Side-chain edits in a minibinder designed against a YbaK domain protein

The starting design was an 80-residue helical minibinder that lay with its first and third helices against the target, a YbaK/aminoacyl-tRNA synthetase-associated domain-containing protein. Every structure and outcome described here was computed, and none was measured.

Target sequence: MTMNLKKFLEENKIWHRFITKSRESGHTLESAELAGLDANRLAKSLVLLDEEKNAYLVIIPGPCKMNFEKARKGFGVKKLHLAPFEETKNYSGYEPGETPPIHHLVPMRTGLDKRFLQYETMYGGGGDKSLVVELKVADVVRLNKAIVSDFCSDS

Starting binder sequence: MKALIDDTNDFMEELEALGYDGAPDRTEAEIERTIARLERAVARADPGDDPEDVEEAREMLRSLKGFLAEVRRRRRARRQ

Predicted starting complex, target first:
């Protein structure tokens, strides 16, 4: 199955802006540099699994580290771990480092880190190593039916 | 065991951000060292270790080995 983020955004009339990196990168922090963006507004979208292989998505700022205990509490589950790298595309539809904050192959219970609420828009993977997408934070919450909470380590 | 799992989670989050094509040569060595640490920890596990942590460590091992294999596969393909 091939995902087409641009087509989805256009067909559903979702406000967006694609930003081309100076070169290809899967790195969230490097992507911010290559696109000339504030890394705090650039999202990492991470696929997590529980013990029954139910999938969850957590969207956090590039500079922060995910706090797995906060994620478990936010979703009301006992255990969560990063999806195995070879399985990530089966849930998101994208390879590691390319996952956009919306429009995924499999519906997933989604959490958005509260730090994004200070902004009107945020950035994320554009579905391609050469692209970043800018989206309204409100649309990311709405389209994912996301819970908004603290998902980041305090360091 | 728990500290190793926490450190490994942080490293795997970094690998996720790097992707298969963004892993430089030094990252391969870091993956190998992390695998060795996890293998040693699993081999030394005792009844005092939480069985769920031991199983999580085994799952991390499988995932890291798969990531390393894919990085190496892509590197070989680029040389051809």
């Amino acid at each position: 199955m091939t995902m087409n983020l641009k087509k989805f955004l256009e067909e559903n009339k979702i406000w967006h802006r694609f930003i081309t990196k100076s070169r290809e990168s899967g790195h969230t922090l490097e992507s911010a540099e290559l696109a000339g963006l504030d890394a705090n507004r650039l999202a990492k979208s991470l696929v997590l699994l529980d013990e029954e292989k139910n999938a969850y998505l957590v969207i956090i700022p590039g500079p922060c580290k995910m706090n797995f205990e906060k994620a478990r509490k936010g979703f009301g589950v006992k255990k969560l771990h990063l999806a195995p790298f070879e399985e990530t595309k089966n849930y998101s539809g994208y390879e590691p480092g390319e996952t956009p904050p919306i429009h995924h192959l499999v519906p997933m219970r989604t959490g958005l880190d509260k730090r994004f609420l200070q902004y009107e828009t945020m950035y994320g993977g554009g579905g391609d190593k050469s692209l970043v997408v800018e989206l309204k934070v409100a649309d990311v919450v709405r389209l994912n039916k996301a819970i908004v909470s603290d998902f980041c380590s305090d360091s | 065991m728990k500290a190793l799992i926490d450190d490994t989670n942080d490293f795997m989050e970094e690998l996720e951000a790097l992707g298969y094509d963004g892993a430089p040569d030094r990252t391969e060595a870091e993956i190998e060292r992390t695998i060795a640490r996890l293998e040693r920890a699993v081999a030394r596990a005792d009844p005092g270790d939480d069985p769920e942590d031991v199983e999580e460590a085994r799952e991390m091992l499988r995932s890291l080995k798969g990531f390393l294999a894919e990085v190496r596969r892509r590197r070989r393909a680029r040389r051809q």

From the first helix, binder E13 formed a salt bridge with target K44, lay against L46, K65 and M66, and hydrogen-bonded to the M66 backbone. Binder M12, L15 and F67 gathered around target F85, whose backbone made hydrogen bonds with binder Y20 and S63. Binder D10, D21, E52 and R74 paired with target K65, K129, K79 and E95, respectively. Each trial edited the running best, initially this design.

The first trial was R74Y, and the prediction was that binding went down. In the binder's third helix, R74 had formed a salt bridge with target E95, although it also lay near the like-charged K129. Tyrosine kept no steady contact, and binder Y20 lost its hydrogen bond to the target F85 backbone. The charge pair was probably worth more than any relief from repulsion.

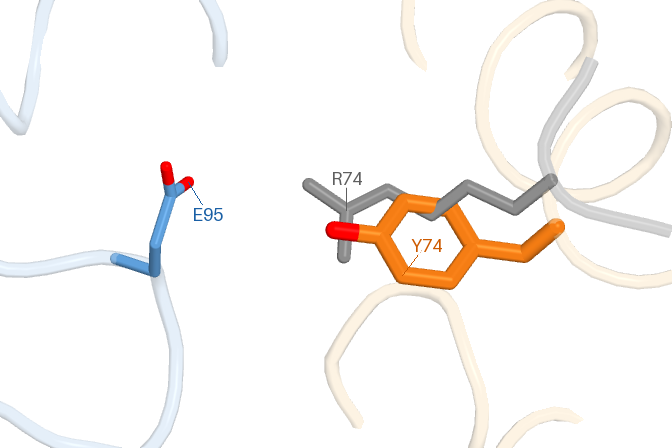
R74Y beside target E95, with the old side chain gray, the new one orange and target residues blue. These views use one predicted model apiece and draw its polar contacts as dashes; the description keeps to bonds found in a majority of the models.

Against the running best, the M12A variant lost on predicted affinity. Methionine in the first helix had rested on target F85. Alanine touched both F85 and L82, but a methyl group presumably filled the space less well than a long, flexible side chain. The salt bridge from binder E52 to target K79 also disappeared.

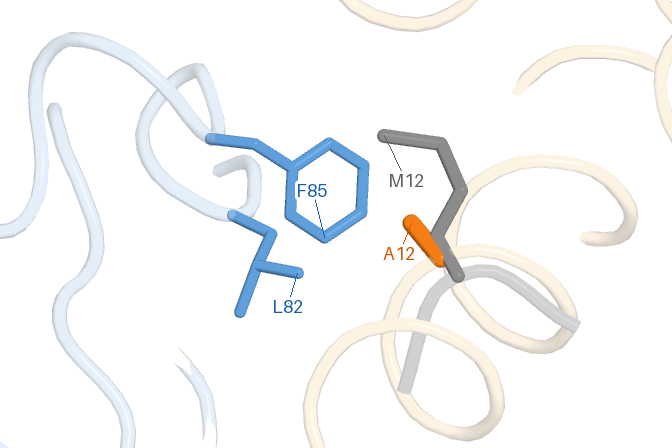
M12A with target L82 and F85.

As a result of M12V, modelled affinity for the target fell. Valine likewise touched target L82 and F85, while the hydrogen bonds from binder A17 and Y20 to the backbones of target H27 and F85 were lost. Both replacements were shorter than methionine, which suggested that reach mattered more here than touching an extra residue.

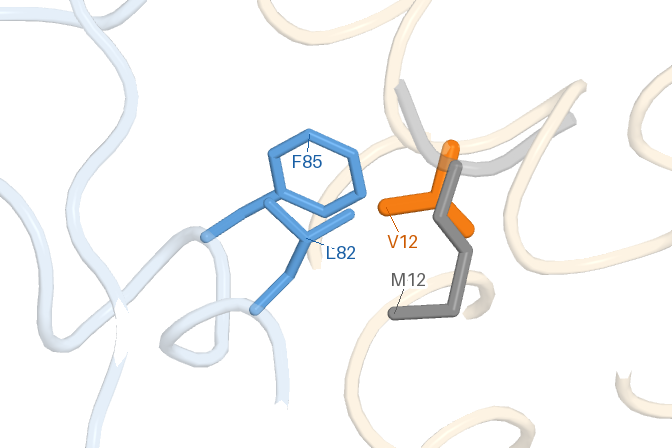
M12V with target L82 and F85.

The outcome of S63D was a predicted gain in binding. Serine in the third helix had lain against target P84 and hydrogen-bonded to the F85 backbone. Aspartate kept those interactions and also packed against F85. Because a carboxylate is a strong acceptor for a backbone NH, it may have secured this spot more firmly. The variant became the running best.

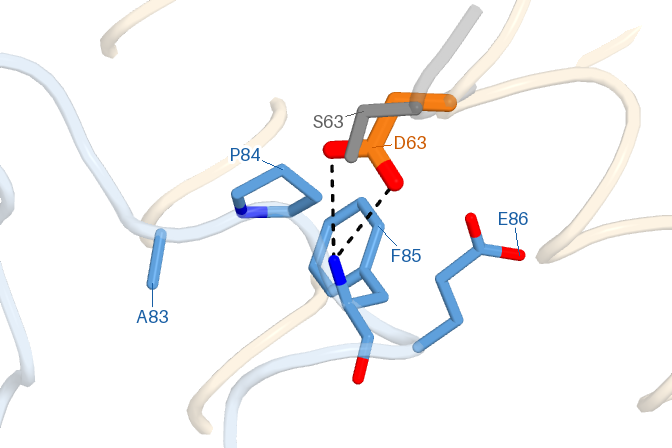
S63D with target A83, P84, F85 and E86.

P24S was also a gain for computed binding, and it was carried forward with S63D. Neither proline nor serine at this position in a binder loop touched the target steadily, so the contacts did not explain the result. A change in loop flexibility was one possibility.

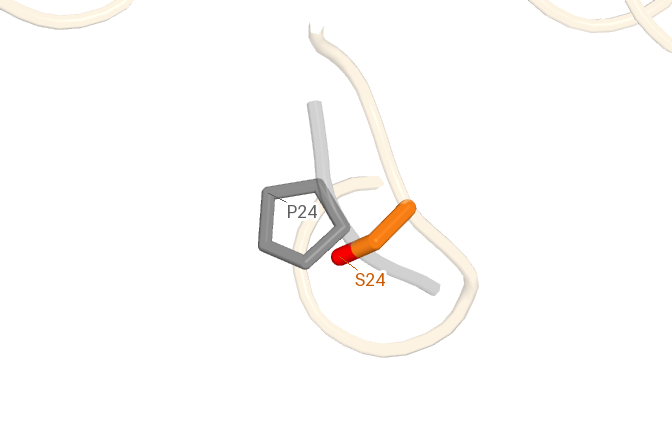
P24S, with no target residue near enough to be drawn.

For E14P, the prediction was that binding went sharply down. Glutamate had only grazed target K65, and proline made no lasting contact. So small a change at the interface seemed an unlikely cause. Proline lacks the backbone NH that a helix needs, and it probably distorted the first helix immediately beside binder E13.

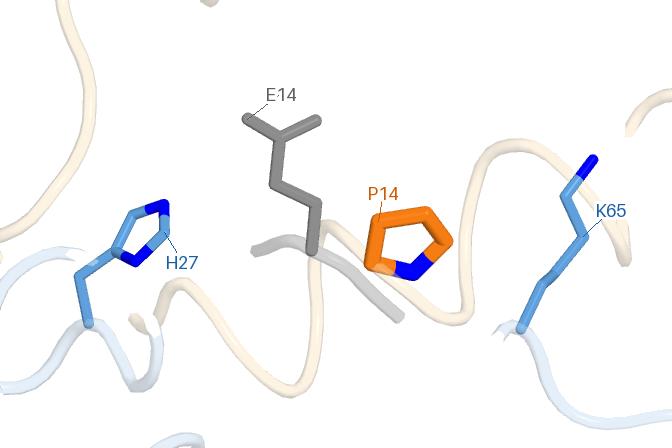
E14P with target H27 and K65.

Compared with the running best, the G19E variant lost heavily on predicted affinity. Glycine, in the loop after the first helix, had brushed target P96 and G97. With glutamate there, the binder could not be placed on the target with confidence, so no new contacts could be read. The turn may have needed a backbone shape that favors glycine, or lacked room for a side chain.

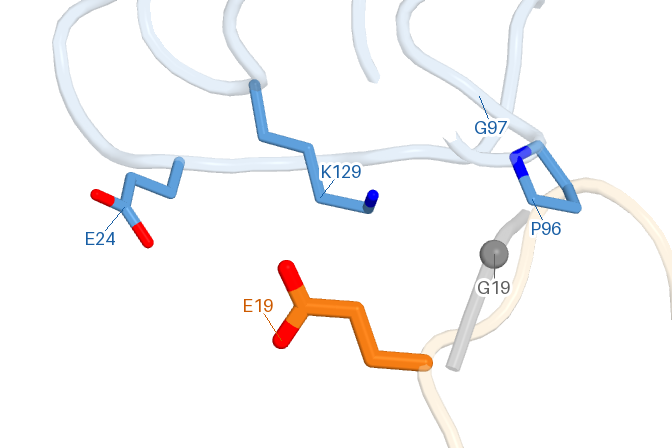
G19E with target E24, P96, G97 and K129.

With E13D, much of the modelled affinity was lost. Aspartate preserved the salt bridge to target K44 and the hydrogen bond to the M66 backbone, but it no longer packed against L46, K65 or M66. Since the charge was unchanged and the side chain was one methylene shorter, the result pointed to the importance of length and packing in this part of the first helix.

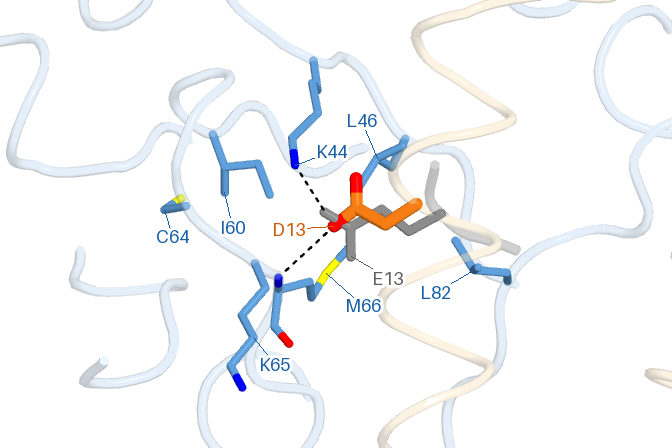
E13D with target K44, L46, I60, C64, K65, M66 and L82.

The outcome of E13Q was stronger predicted binding. Glutamine gave up the salt bridge to target K44 and the packing against K65, but kept L46, M66 and the backbone hydrogen bond, and added L82. The neighboring binder E14 now formed salt bridges with target K44 and K65. A neutral amide of the same length plausibly suited these nonpolar surroundings better, while E14 supplied the charge. E13Q joined S63D+P24S in the running best.

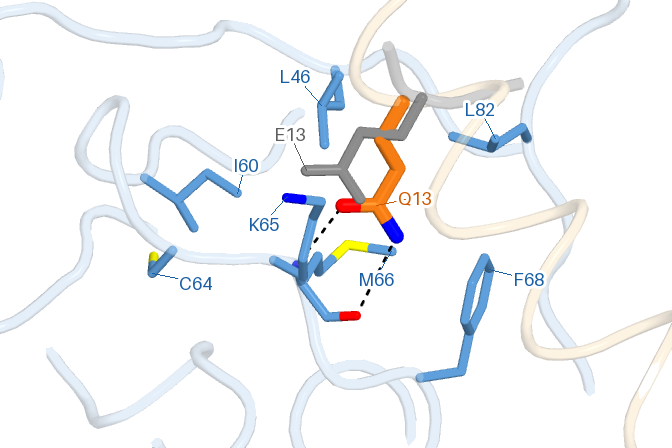
E13Q with target L46, I60, C64, K65, M66, F68 and L82.

G22V was a loss for computed binding. The loop glycine had lightly touched target H27, whereas valine skimmed S25 and G26, and binder E14 lost its salt bridge to target K44. A branched side chain restricts the backbone, and it may have shifted the loop without adding useful packing.

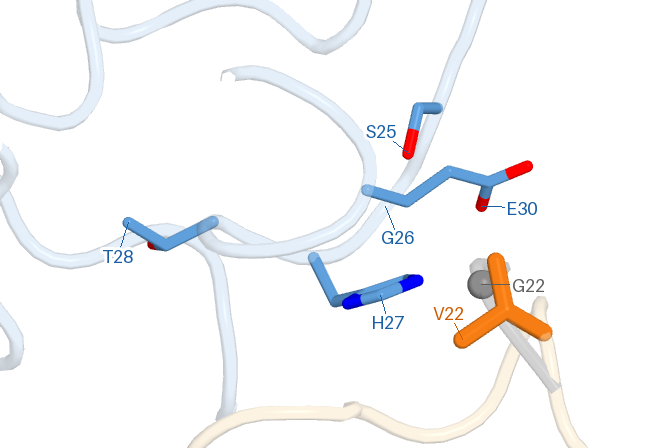
G22V with target S25, G26, H27, T28 and E30.

The prediction for F67I was a steep drop in binding. Isoleucine in the third helix still contacted target F85, as phenylalanine had, but the surrounding contacts rearranged. Binder E16 and Y20 came against F85, binder M12 left it, and binder E14 lost its hold on target K65. The broad aromatic ring appeared to organize this cluster in a way that a smaller, branched side chain could not.

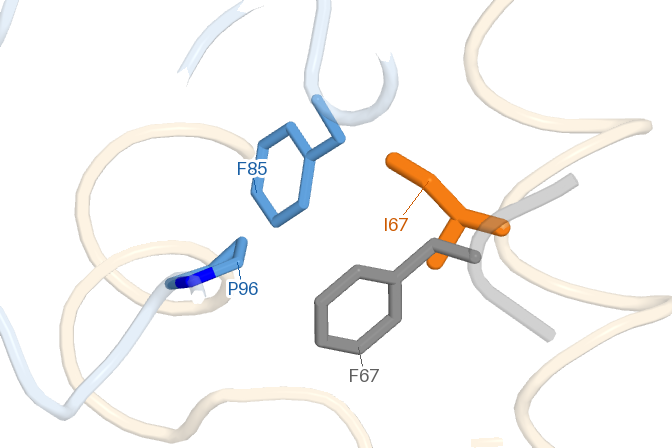
F67I with target F85 and P96.

Against the running best, the Q13L variant came out behind on predicted affinity. Leucine retained the packing against target L46, M66 and L82 and extended it to F68, but its side chain could not hydrogen-bond to the M66 backbone. Binder E14 also lost its salt bridges to target K44 and K65. Taken with the aspartate result, this suggested that the site favored both length and a polar tip.

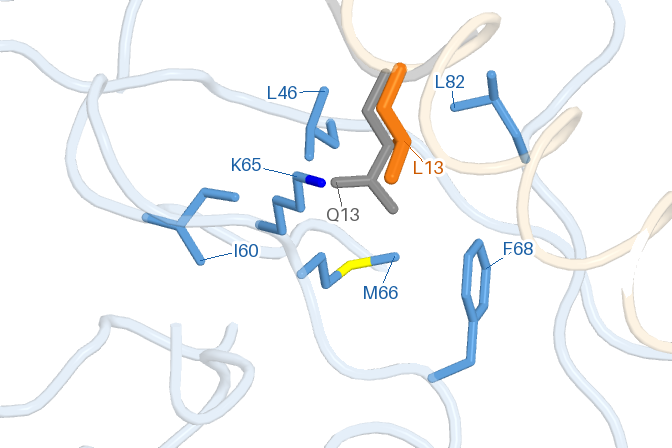
Q13L with target L46, I60, K65, M66, F68 and L82.

As a result of E16A, modelled affinity was essentially neither gained nor lost, and the running best stayed unchanged. Glutamate in the first helix had lain against target L46 and P96, whereas alanine touched F85. Both kept the backbone-to-backbone hydrogen bond with target G97, which may have been this position's main contribution.

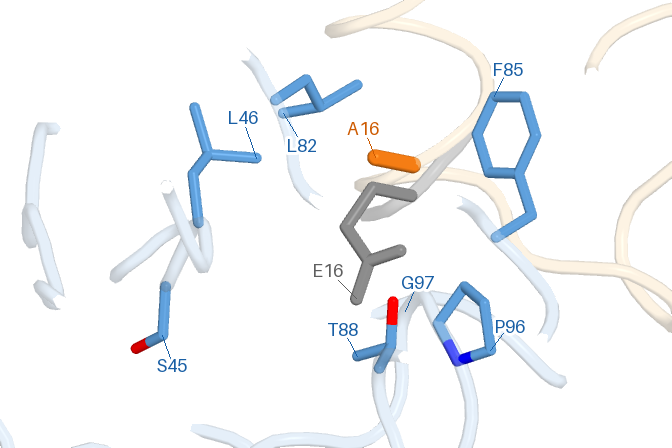
E16A with target S45, L46, L82, F85, T88, P96 and G97.

The outcome of Y20M was no real change in predicted binding, and the edit was not adopted. Tyrosine in the binder loop had rested on target P96, while methionine made only glancing contact with P96 and F85. The ring therefore seemed to contribute little that methionine could not replace.

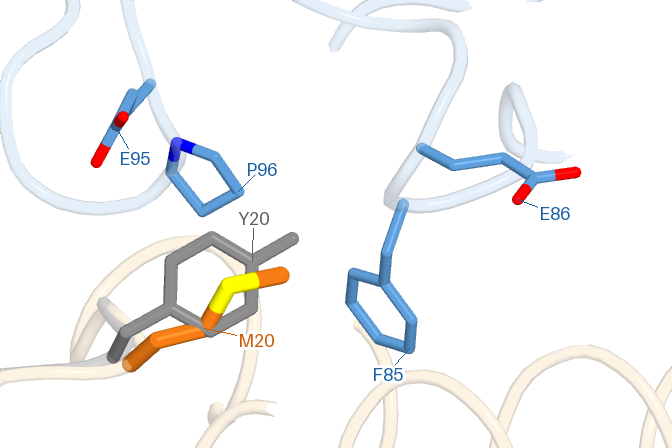
Y20M with target F85, E86, E95 and P96.

L64F was a loss for computed binding. Leucine in the third helix had been at the edge of contact with target F85, and phenylalanine packed directly against it. However, binder E14 lost its packing and salt bridge with target K65. The added bulk may have displaced the helices enough to cost more than the new contact supplied.

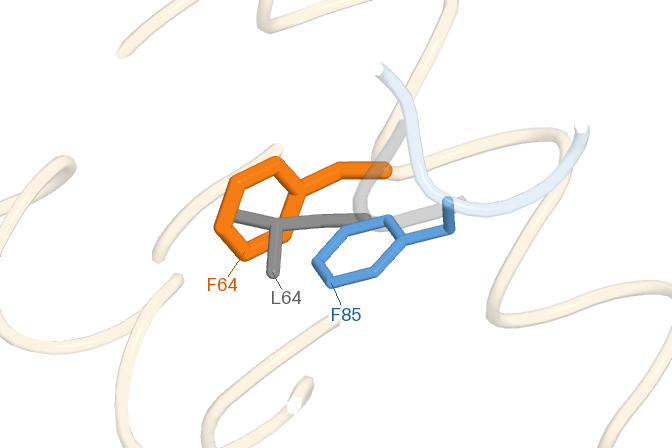
L64F with target F85.

For L15F, the prediction was that binding went down. Both leucine and phenylalanine at this first-helix position lay against target F85, but with the larger residue binder E16 lost contact with target P96. The ring probably crowded a space that leucine already filled adequately.

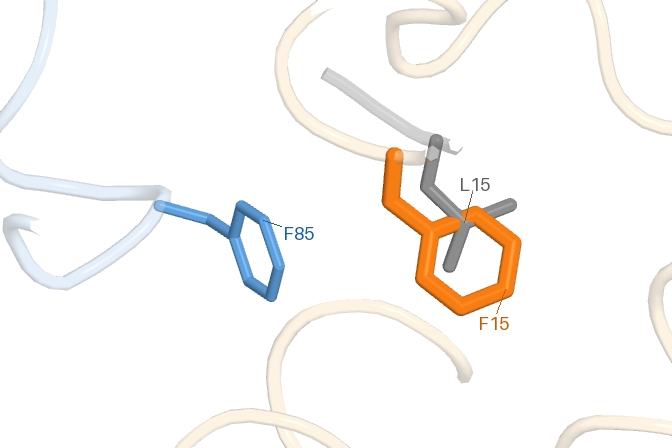
L15F with target F85.

The best design overall was S63D+P24S+E13Q. It was predicted to bind far better than the starting design, and its interface was modelled with confidence.

Final binder sequence: MKALIDDTNDFMQELEALGYDGASDRTEAEIERTIARLERAVARADPGDDPEDVEEAREMLRDLKGFLAEVRRRRRARRQ

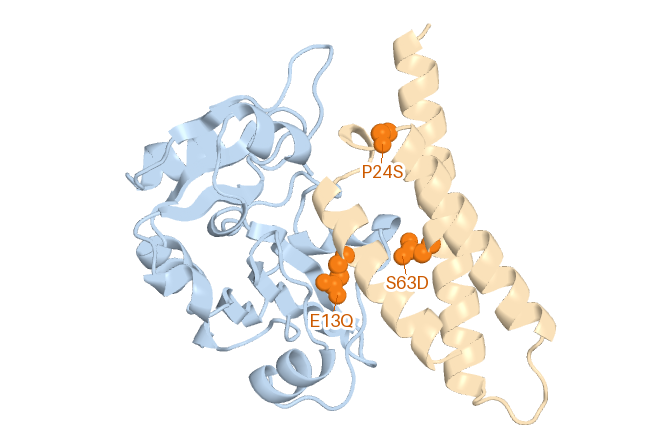
The whole final complex, with the target pale blue, the binder pale orange and the side chains that differ from the start shown as orange spheres.

Taken together, the predictions favored a binder that held two neighboring patches of this target. Around target F85, they favored a long methionine at binder position 12, leucines at 15 and 64, an aromatic ring at 67 and an aspartate at 63 to engage the backbone. At target L46, M66 and L82, they favored glutamine at binder position 13, long enough to pack and able to hydrogen-bond to the M66 backbone. Charge was well placed alongside these patches, with binder E14 meeting target K44 and K65, and binder R74 meeting target E95.

In the binder loop, the predictions favored glycine at 19 and 22 and serine over proline at 24, whereas positions 16 and 20 tolerated the replacements tried. They argued against shortening the side chains at 12 and 13, removing the polar tip at 13, the ring at 67 or the charge at 74, crowding target F85 with extra rings, and placing proline within the first helix.